# Substitutions in a nanobody against 2,3-dihydro-2,3-dihydroxybenzoate dehydrogenase

The target is 2,3-dihydro-2,3-dihydroxybenzoate dehydrogenase from Tsukamurella.

Target sequence: MELDLRDRAFVVSGAGSGIGLATALRLLREGARVCGFARDHDRLTAAFADVHAAPDRLLLMRGDARLPEDVEAVVDAAVRAFGGVHGVVANAGTGVAAGVDAAPGVWAEQFTTKVGAAMALVHAARPHLIAARGAIVLVNGVSAHHPASELAPVGAARAALANYAATLGTDLAPDGVRVVVVNVGVIETARQRERYERSGTTSTYADWCHEEARRRSIPLQRMGRPDEVGDTIAFLLSDRSSYTTGTSIDVSGGLDGRT

Starting nanobody, numbered sequentially rather than by an antibody scheme: QVQLVESGGGLVQAGGSLRLSCAASGFTDDLYAINWFRRAPGKEREFVAAIWWSSGFPFYTDSVQGRFTISRDHAKNTVSLQMNSLRPEDTAVYYCAAGEGIFVAAFDYWGQGTRVTVSA

The two are predicted to dock like this:
Amino acid sequence: MELDLRDRAFVVSGAGSGIGLATALRLLREGARVCGFARDHDRLTAAFADVHAAPDRLLLMRGDARLPEDVEAVVDAAVRAFGGVHGVVANAGTGVAAGVDAAPGVWAEQFTTKVGAAMALVHAARPHLIAARGAIVLVNGVSAHHPASELAPVGAARAALANYAATLGTDLAPDGVRVVVVNVGVIETARQRERYERSGTTSTYADWCHEEARRRSIPLQRMGRPDEVGDTIAFLLSDRSSYTTGTSIDVSGGLDGRT
Amino acid sequence: QVQLVESGGGLVQAGGSLRLSCAASGFTDDLYAINWFRRAPGKEREFVAAIWWSSGFPFYTDSVQGRFTISRDHAKNTVSLQMNSLRPEDTAVYYCAAGEGIFVAAFDYWGQGTRVTVSA
């Protein structure tokens, strides 16, 4: 399947690791122009050390996705470098495990991280996306529609992001801009490696990952890979999904499945 | 007003060395990167190396990795590109550029360029 992404420009937040990095790398392999940003510019730069992209196809910037001024500067630089922005990927930050009794500040911080950061990126990119008749992908999680007691504040923020995305999709549809949410399940990222190291287990990492997938009742009996999410995001940014908007797609191995 | 001035270009035999310098002034903070680009005769501008001013973290294109070293000097407000084991294909005009990112040649501030010629 040809995605026809060559020379189209994308802005990816959280591009230094995990899903954001996998998405950026997939877009570069498609011949797209990519602006990646993250707060830690050294780690961001190191993540792309083995990329052989032509200099006119990759821009790496420091920026805090939660700060509107930083995000505006990133989008402005991408427009200057690439001549426009066809799509954006809002890749939310790390969630905090907490129950319903978490202090109000914990809930507010999750909203700022999940929803506020997405709003900042969309606001900065909106006129350029309209001009390009482009696409927005918001990376979210299955706890948006399937609450878990240990994820109460972050699950609420994810539900708010899904609601925001639905409204945004309706409002932008007349302008030809698509909006899709990707709800991830358990994805094998540095966070899972850290959990493994803290667990004290004698199992190998691979065995631990399979045990975790069984314990969480993932139907595919494994964790997903970041590249599996990045592949889906690249498809959703392409005109191959031109009739897909205002909806959510689960990339979860069947975790917390719904109809 | 941000200004960038390159120096240190010249003629050198293959296998030799040169040290380029980029004098940077007018920055209000240390949250920028200096990028080196080069343009060979009849070719497009290409990325060579970059350094983040605050951390000193460097990055190199594959063709210069292990031969070139980029460094910064806070006291002199300069970024240097030490070019060792030079090859004829390194012949180009070398430019420094500054902004909040690396790689793409769409920066707010550019130097005038310094010419490097490597003879066989």

Every verdict on binding comes from a predicted interface score, and the structures too are computed rather than measured.

## Asp108 to Gly

What happens when the nanobody's CDR3 loses a side chain, through Asp108 to Gly? The variant is predicted to bind more weakly than the start. Asp108 forms a salt bridge with the target's Arg80, and with glycine the model cannot place the nanobody reliably. The missing charge is a likely cause, though glycine may also loosen the loop.

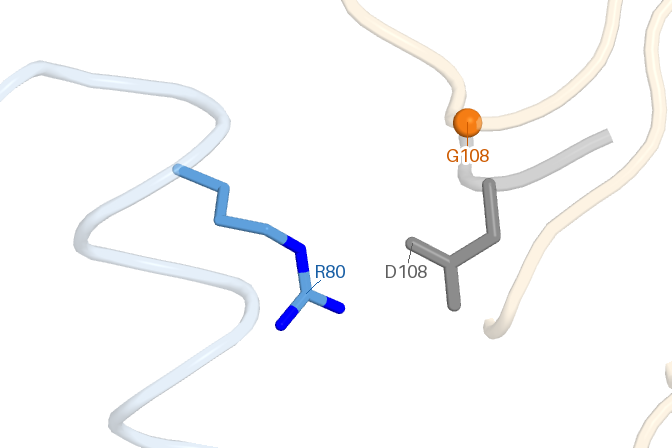
Asp108 to Gly beside the target's Arg80, with the old side chain gray, the new residue orange and target residues blue. Each close-up shows one of several predicted models, with close polar atoms joined by dashes; a bond that most other predictions lack is treated as absent in the text.

## Phe57 to Asp

How does Phe57 to Asp, in CDR2, compare with the start? It is inferior by the score. The phenyl ring lies against Asp42, Thr45 and Ala46 on a target helix, whereas the aspartate variant yields no dependable complex. A carboxylate would cover less of that helix and might repel Asp42.

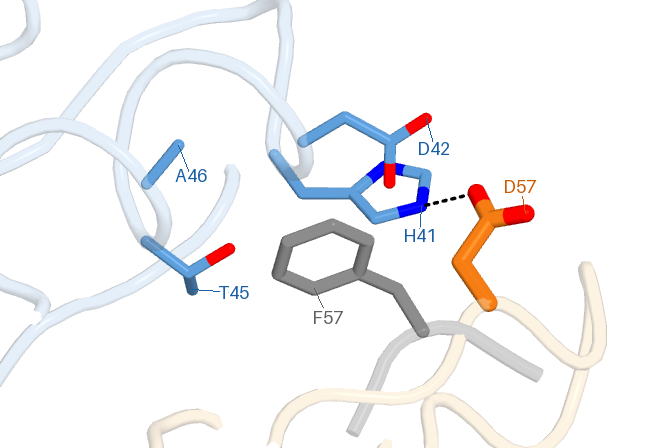
Phe57 to Asp, with the target's His41, Asp42, Thr45 and Ala46.

## Phe59 to Trp

What does a larger ring do nearby in CDR2, with Phe59 to Trp? This design is predicted to bind more tightly and becomes the current lead. Phenylalanine touches the target's Thr45, Phe48 and Ala49, while tryptophan here touches only Thr45, so the local contacts do not explain the gain. Elsewhere, the nanobody's Val104 acquires a backbone hydrogen bond with the target's Leu58, which may contribute.

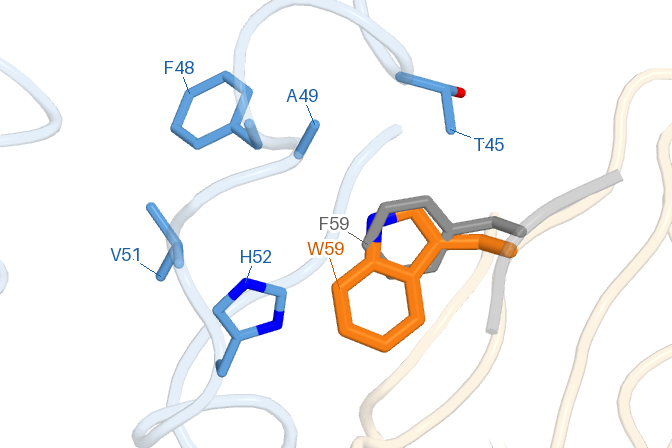
Phe59 to Trp, with the target's Thr45, Phe48, Ala49, Val51 and His52.

## Phe103 to Ile

What follows when Phe103 to Ile trades a CDR3 ring for a branched chain? By the model, the variant is far less likely to bind than the current lead. Phe103 rests on a nonpolar patch formed by the target's Pro55, Leu58 and Leu60. No trustworthy arrangement emerges with isoleucine, which suggests that being hydrophobic is not enough and that the ring's size or flatness matters.

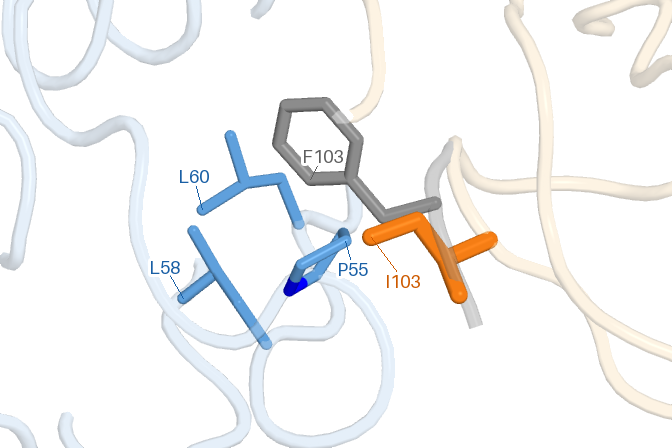
Phe103 to Ile, with the target's Pro55, Leu58 and Leu60.

## Leu31 to Asp

How does a charge fare in CDR1, with Leu31 to Asp? The result is superior by the score, so the current lead now carries Asp31 and Trp59. Leucine merely leans against the target's Arg62. Aspartate keeps that contact and adds a salt bridge to the positively charged side chain, the probable source of the improvement.

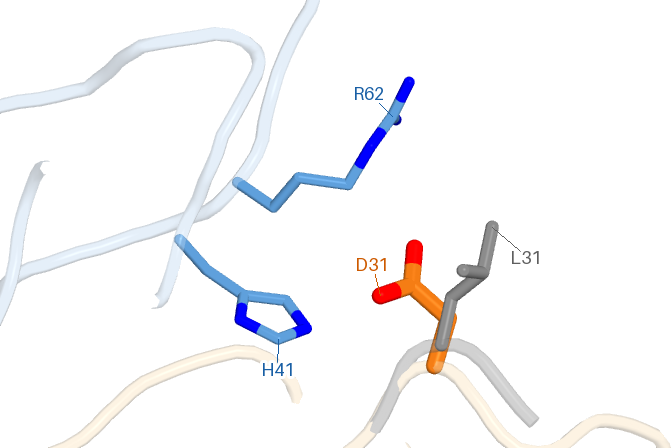
Leu31 to Asp, with the target's His41 and Arg62.

## Trp52 to Leu

What is the effect of Trp52 to Leu in CDR2? Binding is predicted to be far weaker. Tryptophan presses against the target's His41 and forms a hydrogen bond with Thr45. Leucine has neither a broad ring nor a side-chain hydrogen-bond donor, which may be why the model finds no convincing fit.

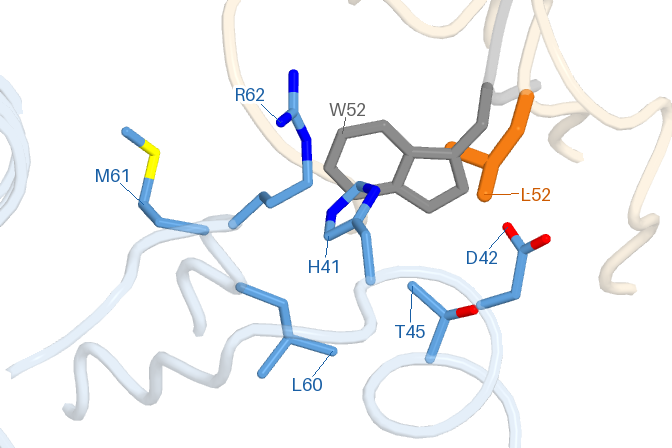
Trp52 to Leu, with target residues including His41, Thr45 and Arg62.

## Phe103 to Tyr

Does an added hydroxyl matter in CDR3, with Phe103 to Tyr? It does, leaving the design far inferior by the score. Phenylalanine's contacts with the target's Pro55, Leu58 and Leu60 give way to an uncertain placement of the nanobody. Burying a hydroxyl on this nonpolar patch is plausibly costly, or there may be no room for it.

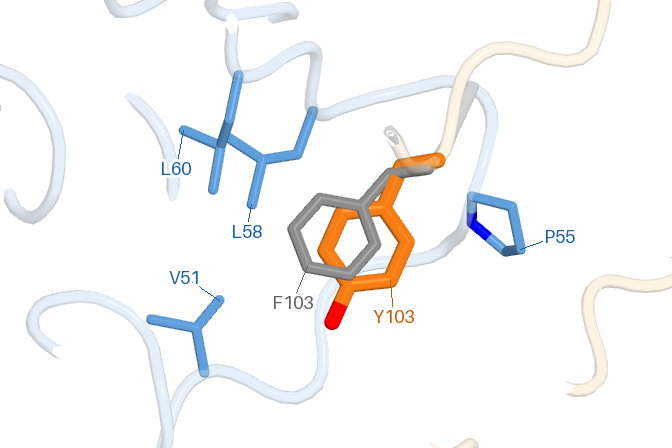
Phe103 to Tyr, with the target's Val51, Pro55, Leu58 and Leu60.

## Trp52 to Tyr

And if Trp52 to Tyr exchanges one aromatic residue for another in CDR2? The model rates this variant far less likely to bind and gives it no reliable structure on the target. Tyrosine offers both a ring and a donor, so reaching the target's His41 and Thr45 together seems to depend on the particular geometry of tryptophan's indole.

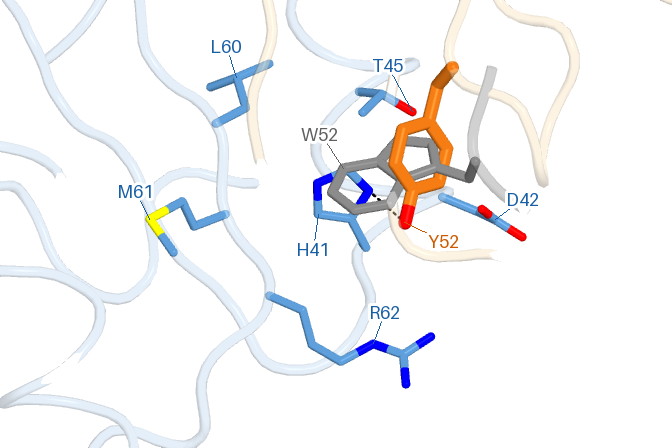
Trp52 to Tyr, with target residues including His41, Thr45 and Arg62.

## Phe57 to Val

Where does Phe57 to Val, a smaller nonpolar residue in CDR2, leave the design? It is predicted to bind far more weakly. Valine still meets the target's Asp42 but no longer reaches Thr45 or Ala46. In CDR3, Val104 also loses its packing and backbone hydrogen bond with the target's Leu58, hinting that the ring helps seat the wider interface.

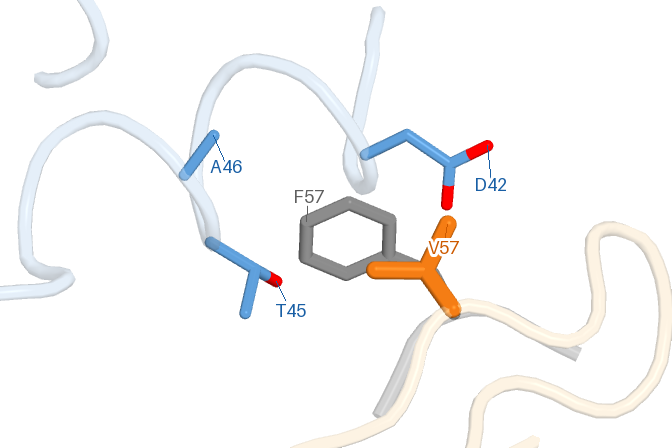
Phe57 to Val, with the target's Asp42, Thr45 and Ala46.

## Phe103 to Ile, alongside Asp31

How does Phe103 to Ile behave now that the current lead contains Asp31? It is again inferior by the score, though by a smaller margin. In this trial isoleucine reaches the same target residues as phenylalanine: Pro55, Leu58 and Leu60. The nanobody's Glu100 even gains a backbone hydrogen bond with the target's Arg62. These contacts do not account for the drop, although the ring may fill the patch more completely.

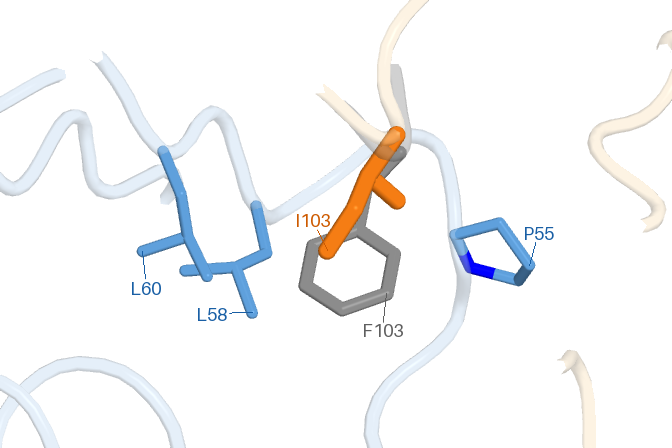
Phe103 to Ile, shown with Pro55, Leu58 and Leu60 of the target.

## Val104 to Trp

What does extra bulk bring to CDR3, with Val104 to Trp? The nanobody becomes far less likely to bind, by the model. Valine nestles among the target's Leu58, Leu59, Ala81 and Phe82, and its backbone bonds to that of Leu58. Tryptophan instead lies against Pro55, Asp56 and Ala81, with a hydrogen bond to the Ala81 backbone, and the nanobody's Ala106 loses its own contact with Ala81. The indole appears too large for valine's niche and probably pulls the loop off the target strand.

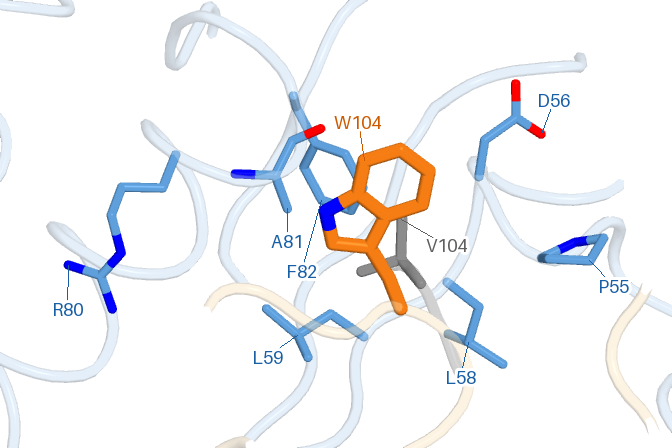
Val104 to Trp, with target residues including Pro55, Asp56, Leu58, Leu59, Ala81 and Phe82.

## Phe57 to Leu

What about a medium-sized aliphatic side chain in CDR2, through Phe57 to Leu? By the score, it is far inferior to the current lead. Phenylalanine spans the target's Asp42, Thr45 and Ala46, while the leucine variant has no well-defined binding position. Together with the aspartate and valine trials, this suggests that the helix is best covered by a broad, flat ring.

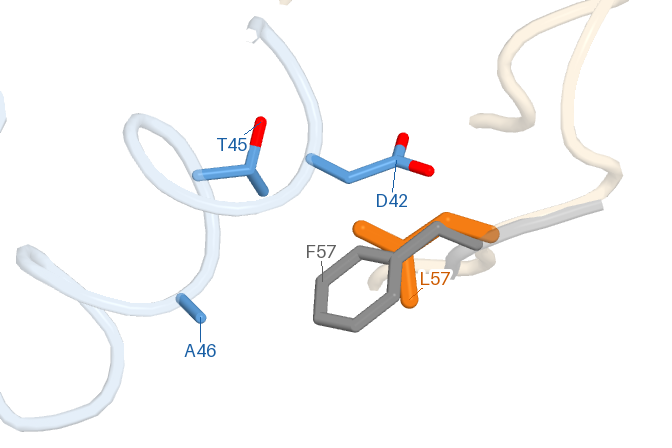
Phe57 to Leu, with the target's Asp42, Thr45 and Ala46.

## Trp59 to Ser

How does CDR2 respond to the small, polar substitution Trp59 to Ser? The design is predicted to bind far more weakly. In the model of the current lead, Trp59 reaches the target's Phe48 and Ala49 as well as Thr45. With serine the complex is too uncertain to read, but so short a side chain presumably leaves that surface uncovered.

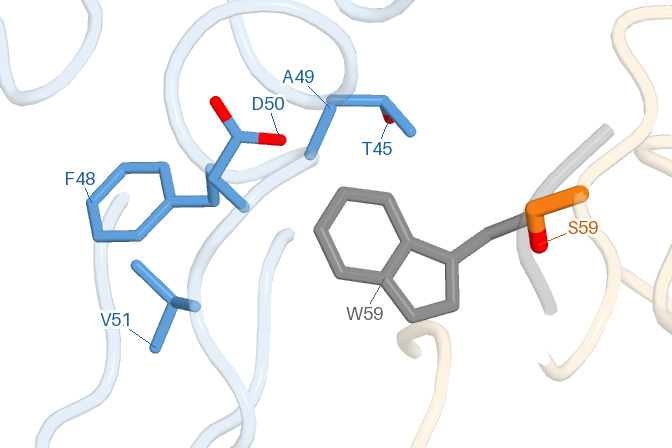
Trp59 to Ser, with target residues including Thr45, Phe48 and Ala49.

## Ala106 to Tyr

What comes of enlarging a small CDR3 residue, with Ala106 to Tyr? This variant is predicted to bind far more tightly and becomes the current lead. Alanine touches only the target's Ala81. Tyrosine extends across Leu59 and Met61 on the target's strand and Ala77, Arg80 and Ala81 on the adjoining helix, and covering that largely nonpolar surface probably drives the gain. The target's Arg62 also picks up a contact with the nanobody's Trp52 and a backbone hydrogen bond with its Glu100.

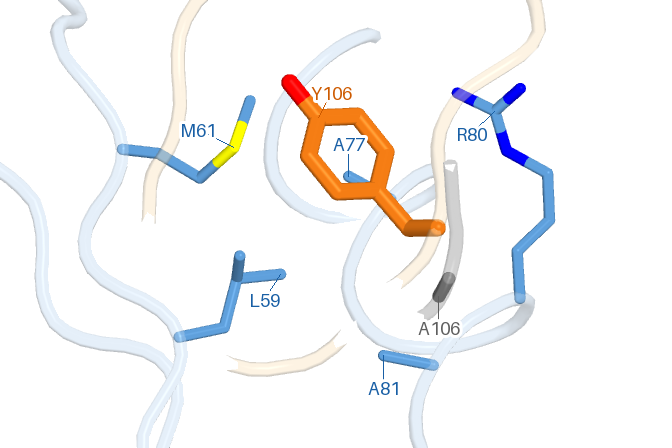
Ala106 to Tyr, with the target's Leu59, Met61, Ala77, Arg80 and Ala81.

## Leu31 to Asp, Phe59 to Trp and Ala106 to Tyr together

The best design overall carries these three substitutions. It is far superior to the start by the score, and its interface is modelled with confidence.

Final sequence: QVQLVESGGGLVQAGGSLRLSCAASGFTDDDYAINWFRRAPGKEREFVAAIWWSSGFPWYTDSVQGRFTISRDHAKNTVSLQMNSLRPEDTAVYYCAAGEGIFVAYFDYWGQGTRVTVSA

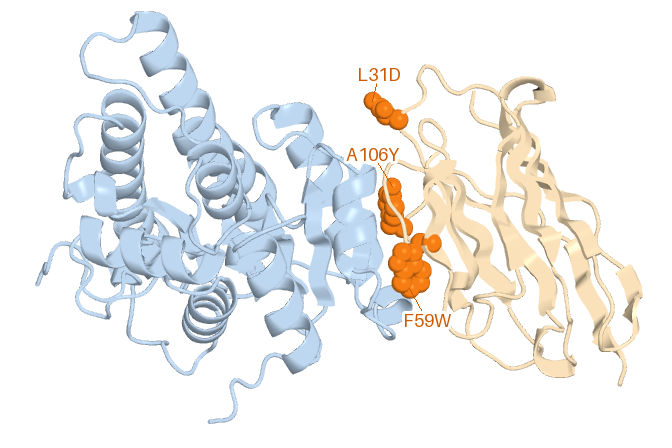
The whole final complex, with the target pale blue, the nanobody pale orange, and its substituted Asp31, Trp59 and Tyr106 side chains as orange spheres.

Against this target, the predictions favor large aromatic residues in CDR2, laid along the target helix that carries His41 and Thr45. Trp52 supplies packing and a hydrogen bond, while Phe57 and Trp59 cover the helix surface.

In CDR3 they favor a loop that follows the target strand, with the backbones of Glu100, Ile102 and Val104 bonded to the target's Arg62, Leu60 and Leu58, respectively. The preferred side chains are a plain phenyl ring at 103, compact valine at 104, and tyrosine at 106 to bridge strand and helix. Acidic residues suit the positions facing target arginines: Asp108 pairs with Arg80, and Asp31 lies against Arg62, although its salt bridge is absent from the final model.

The predictions argue against shrinking the CDR2 aromatics, removing the ring or adding a hydroxyl at 103, crowding 104 with tryptophan, or stripping the acidic side chain from 108.